# Side-chain swaps in a minibinder against ribosomal RNA large subunit methyltransferase H

The target is ribosomal RNA large subunit methyltransferase H from a Hyphomicrobiales bacterium.

Target sequence: MRISVAAVGRLKTGAEKSLAADYFERTQGLCRKAGITKIAITELQESRAAEAKLRLADEGAALAAAVPPQAFRIVLDERGKAMTSEAFTDLIRKRQQEATADLAFLIGGPDGHSPQIRDSSNLLMAFGPATWPHRLVRIMLLEQIYRAVTIMVNHPYHRP

Starting binder: QPLDYDDSDGRIPREEVKKLKKILQKRARQLRRLLERDPGNEELRHTLDTVLRLLDRLEEYERRNGNDDDDDDDDDRRRRRRRRQ

Every structure and effect described here comes from computational prediction, not from measurement.

## Design 1: T47->H

The binder's T47, in helix 2, rests against the target's F127 and W132. With histidine there, the design comes out far behind the starting binder in the prediction. H47 still touches F127 and hydrogen-bonds to the backbone of the target's G128, but loses W132. The ring is probably too bulky for a spot that suits threonine.

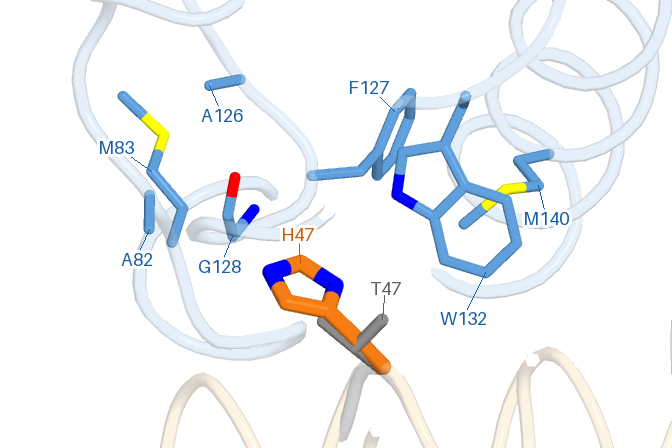
T47->H near the target's F127, G128 and W132, with the old side chain gray, the new one orange and target residues blue. Only one of the repeated predictions is pictured each time, with dashes for its possible hydrogen bonds; the discussion ignores those that don't recur across predictions.

## Design 2: Q1->S

Q1, at the binder's N-terminus, only grazes the target's I41, T42 and E43. The swap comes out ahead in the prediction, making this the working design. S1 has no lasting target contact. Nearby, the binder's I12 picks up the target's S18, and the binder's E16 hydrogen-bonds to the backbone of the target's A15, so any benefit may be indirect.

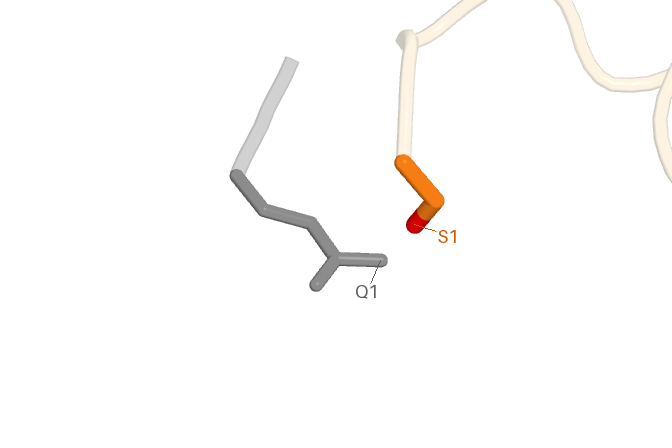
Q1->S, with the old binder overlaid on the new pose and no target residue near enough to draw.

## Design 3: D49->N

In helix 2, the binder's D49 forms a salt bridge with the target's R147. The prediction puts asparagine behind the working design, so D49 stays. Neutral N49 makes no steady contact, and the binder's T50 also loses its hydrogen bond to R147. Those losses need not be the cause, since other contacts rearrange too: the binder's R53 pairs with the target's E143 and releases the backbone of Y157.

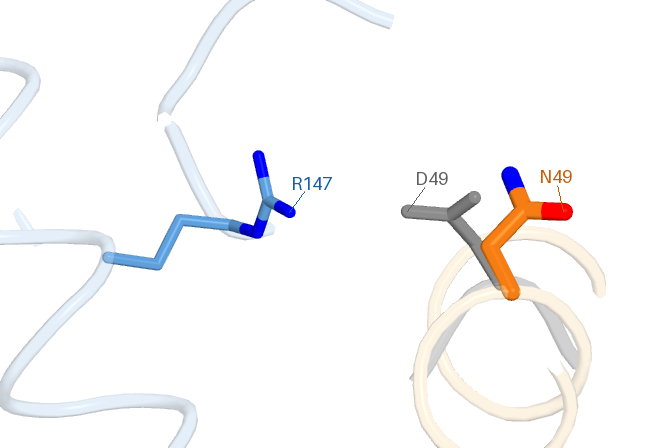
D49->N beside the target's R147.

## Design 4: R57->I

The binder's R57, further along helix 2, makes a salt bridge with the target's D22 while sitting near the like-charged R26. This design falls far behind in the prediction. I57 only brushes the target's L19 and Y23, and the pose shifts. A likely reason is that isoleucine gives D22 no polar partner and supplies little packing in return.

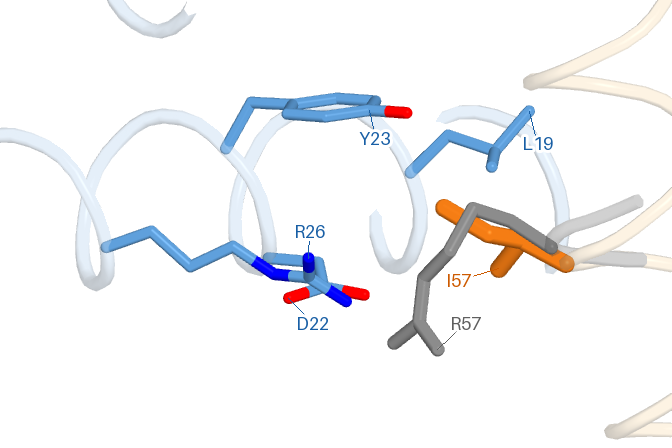
R57->I among the target's L19, D22, Y23 and R26.

## Design 5: Y5->D

Y5, in the binder's N-terminal loop, has just a glancing contact with the target's K17. Aspartate comes out behind in the prediction and is dropped. D5 holds no target contact, while the distant binder residue H46 loses some of its grip on the target's S85 and Q144. The contacts at position 5 don't explain the setback.

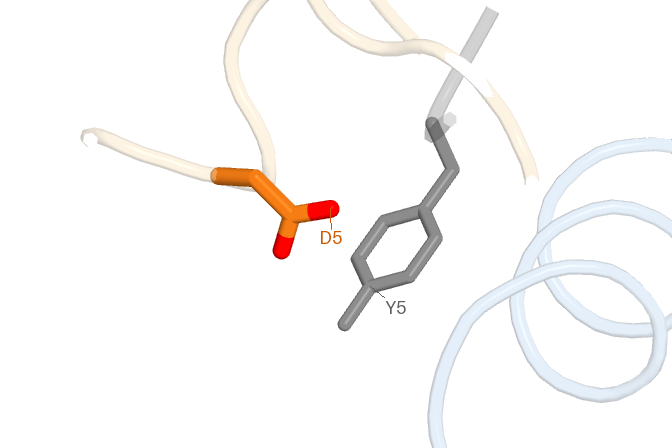
Y5->D, with the old binder overlaid on the new pose and no target residue within drawing range.

## Design 6: L20->F

The binder's L20, in helix 1, lies against the target's A15 and E16. In the prediction, phenylalanine lands far behind the working design. F20 reaches the target's E16, L19 and I139 but gives up A15, and the binder's E16 loses its hydrogen bond to that residue's backbone. The larger ring seems to disturb a close fit, despite touching more neighbors.

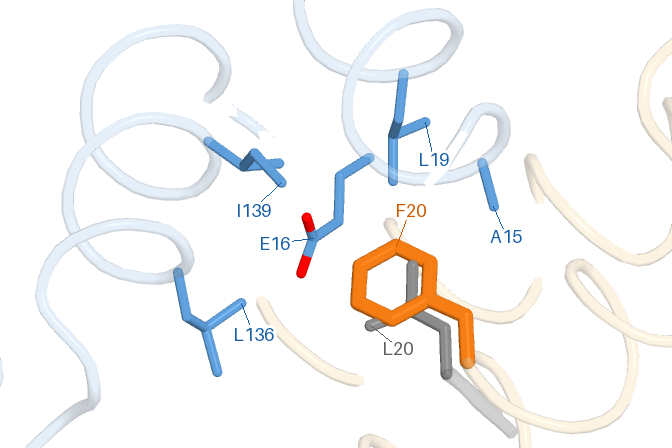
L20->F with the target's A15, E16, L19 and I139.

## Design 7: D6->S

D6 sits in the binder's N-terminal loop without a steady target contact. The prediction is about level, and the working design is unchanged. S6 skims the target's E25, and the binder's L3 and Y5 gain contacts, including a backbone hydrogen bond from L3 to the target's I41. This loop apparently can rearrange to little effect.

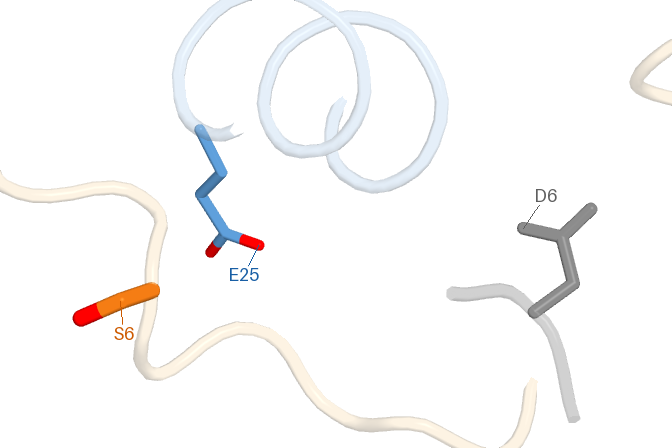
D6->S near the target's E25, with the old binder overlaid on the new pose.

## Design 8: D49->L

This swap again replaces the binder aspartate that pairs with the target's R147. Leucine comes out roughly even in the prediction and is not kept. L49 has no steady contact, and the binder's T50 trades its hydrogen bond to R147 for one to the target's Q144. The salt bridge therefore looks dispensable, and its loss alone cannot explain the asparagine result.

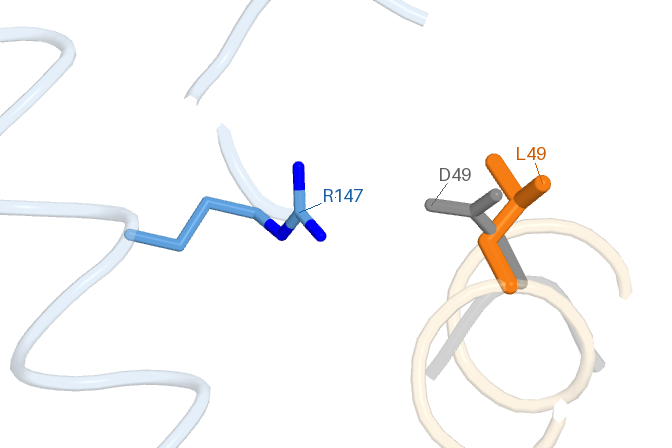
D49->L beside the target's R147.

## Design 9: L58->P

The binder's L58, in helix 2, packs against the target's L19. Proline leaves the design far behind in the prediction. P58 loses that hydrophobic contact, although the binder's L54 now reaches L19. Proline also lacks the backbone NH a helix needs, so distortion of helix 2 may add to the cost.

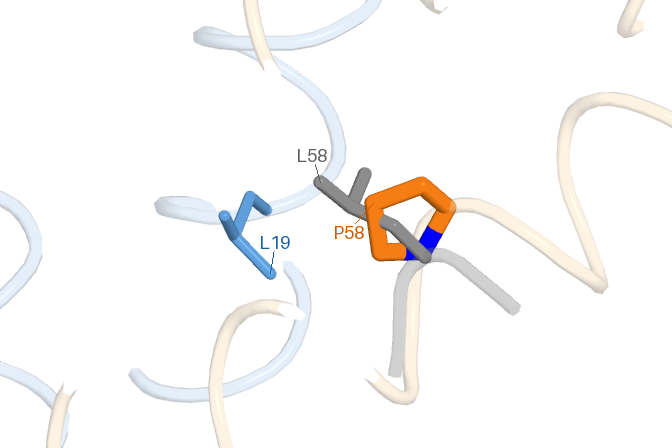
L58->P next to the target's L19.

## Design 10: L20->G

Here the binder leucine that touches the target's A15 and E16 loses its side chain entirely. The design comes out far behind in the prediction. G20 scarcely reaches A15, and the binder's E16 again loses its hydrogen bond there. Glycine probably leaves a gap and loosens the helix. Together with phenylalanine, this suggests a site that is particular about size.

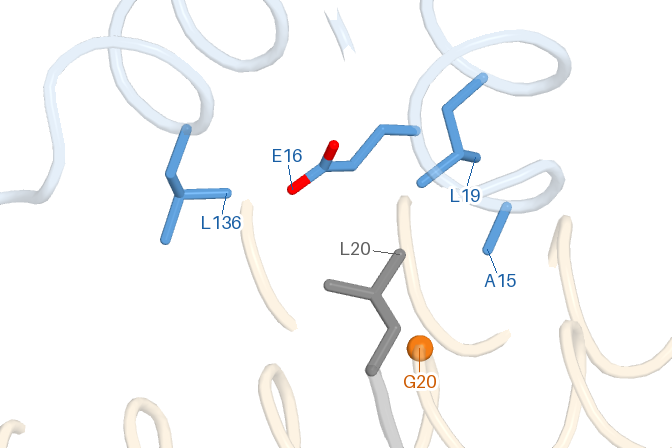
L20->G with the target's A15, E16, L19 and L136.

## Design 11: Y5->E

The binder's Y5, lightly touching the target's K17, now becomes glutamate. The prediction shows no real change, so Y5 stays. Like aspartate, E5 finds no steady partner. Negative charge alone thus seems not to be the problem in design 5, and the contacts leave the difference unexplained.

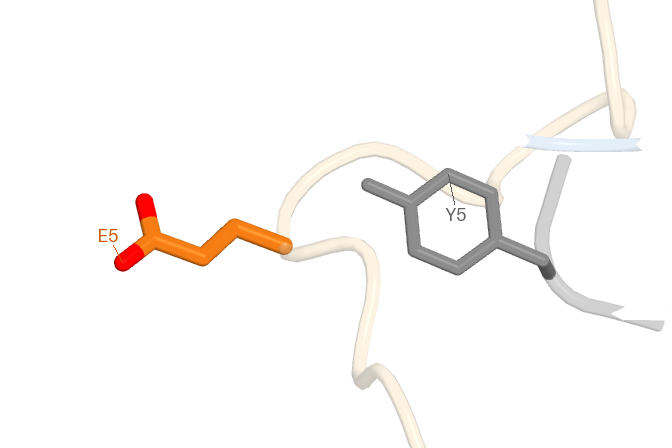
Y5->E, with the old binder overlaid on the new pose and no target residue close enough to show.

## Design 12: I23->E

I23, in the binder's helix 1, is barely in reach of the target's L136. Glutamate comes out ahead in the prediction and joins S1 in the working design. E23 packs against L136, and the binder's R57 regains a contact with the target's L19 that it had in the starting design. Glutamate's longer side chain may reach L136 more easily while leaving its charge exposed to water. No salt bridge appears.

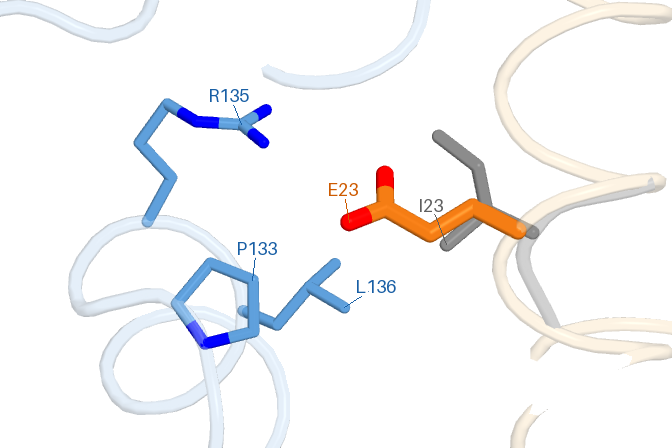
I23->E near the target's P133, R135 and L136.

## Design 13: L44->T

The binder's L44, early in helix 2, leans on the target's P129. Threonine comes out neither ahead nor behind in the prediction, and L44 remains. The shorter T44 hardly touches P129, which suggests that this contact contributes little.

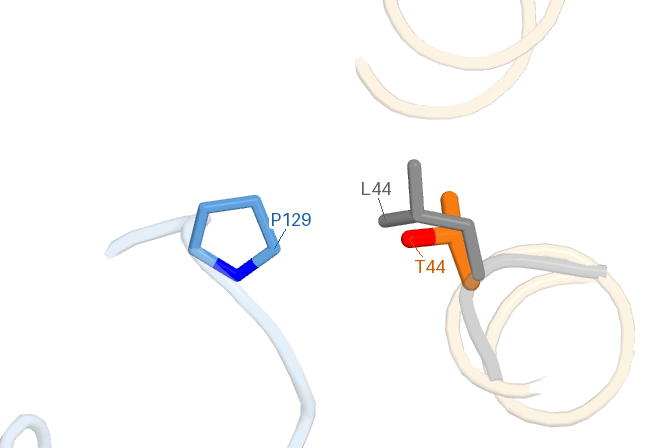
L44->T next to the target's P129.

## Design 14: L58->M

This swap revisits the binder leucine resting on the target's L19. The prediction is essentially a tie, so leucine stays. M58 keeps the same contact. Unlike proline, methionine is a flexible hydrophobic residue that suits a helix, which plausibly lets it do leucine's job.

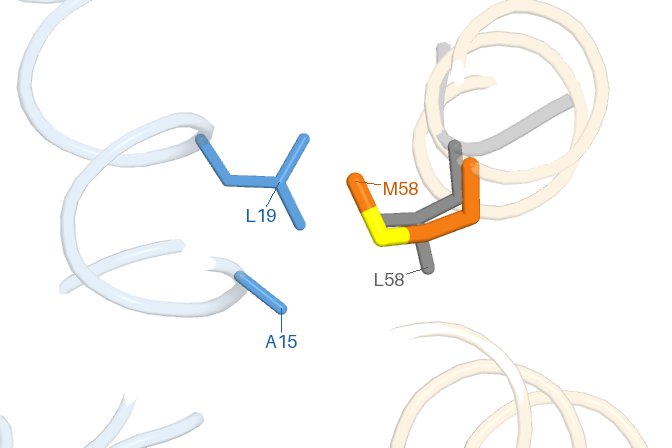
L58->M with the target's A15 and L19.

## Design 15: E43->V

The binder's E43, in helix 2, lies along the target's A82, M83 and T84. Valine finishes about level in the prediction and is not carried forward. V43 keeps A82 and M83 but loses T84, and the binder's T47 slips off the target's F127. The position appears to offer modest packing, with no need for a charge.

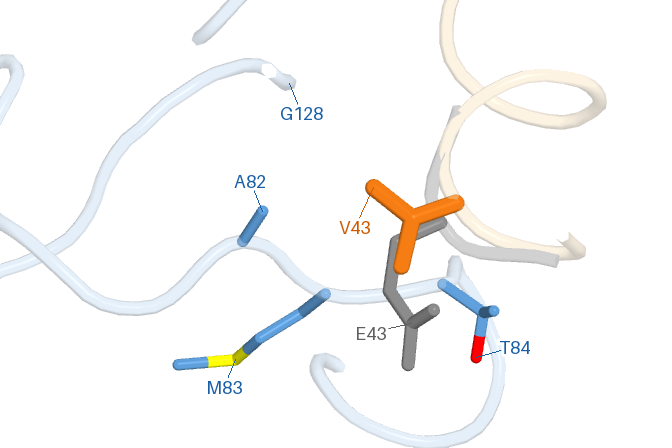
E43->V beside the target's A82, M83 and T84.

## Design 16: R57->N

In the working design, the binder's R57 touches the target's L19 and pairs with D22, close to R26. Asparagine comes out about even in the prediction, so R57 stays. N57 packs against the target's L19 and Y23 and hydrogen-bonds to D22 and Y23. A neutral polar group can apparently replace the salt bridge, which isoleucine could not do in an earlier background.

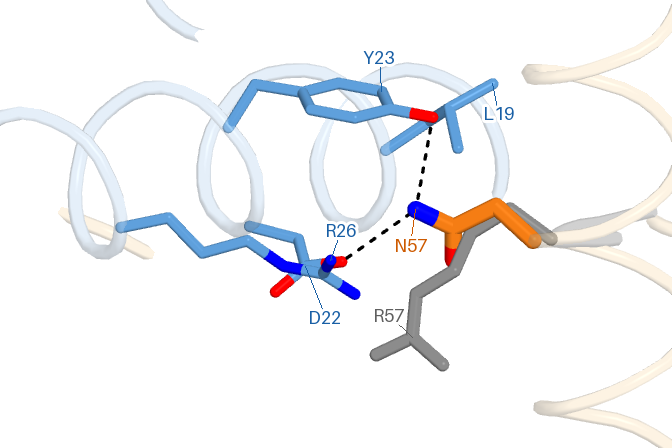
R57->N among the target's L19, D22, Y23 and R26.

## What the predictions favor

The best design overall is design 12, carrying Q1->S + I23->E. It comes out ahead of the starting binder, and its interface is predicted with confidence.

Final binder: SPLDYDDSDGRIPREEVKKLKKELQKRARQLRRLLERDPGNEELRHTLDTVLRLLDRLEEYERRNGNDDDDDDDDDRRRRRRRRQ

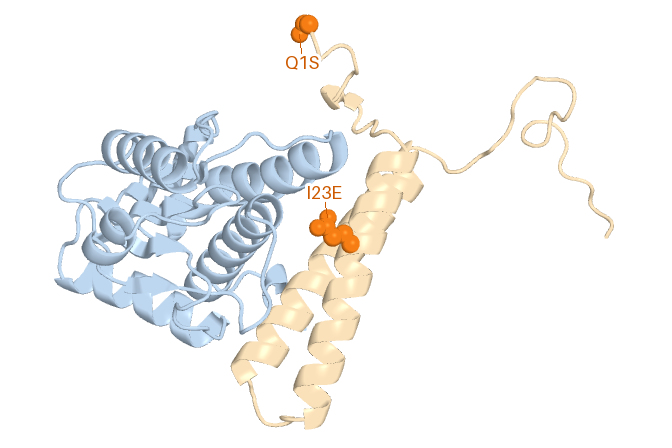
The final complex, with the target pale blue, the binder pale orange and the side chains from Q1->S + I23->E as orange spheres.

The binder positions that matter most in these predictions are 20, 47, 57 and 58. Position 20 favors a leucine-sized side chain against the target's A15 and E16, and position 47 favors compact threonine by F127. Position 57 suits a polar partner for D22, either arginine or asparagine, and position 58 suits leucine or methionine against L19. The predictions also prefer glutamate to isoleucine at 23, beside the target's L136, and serine to glutamine at 1.

The binder's R27, L31 and V51 around the target's W132, along with H46, T50, R53 and L54 on helix 2, also form part of the modelled interface, but no swap tests them. Binder positions 6, 43 and 44 tolerate the swaps tried, while 5 and 49 give mixed results.

The predictions argue most strongly against phenylalanine or glycine at 20, histidine at 47, isoleucine at 57 and proline at 58, and also disfavor aspartate at 5 and asparagine at 49.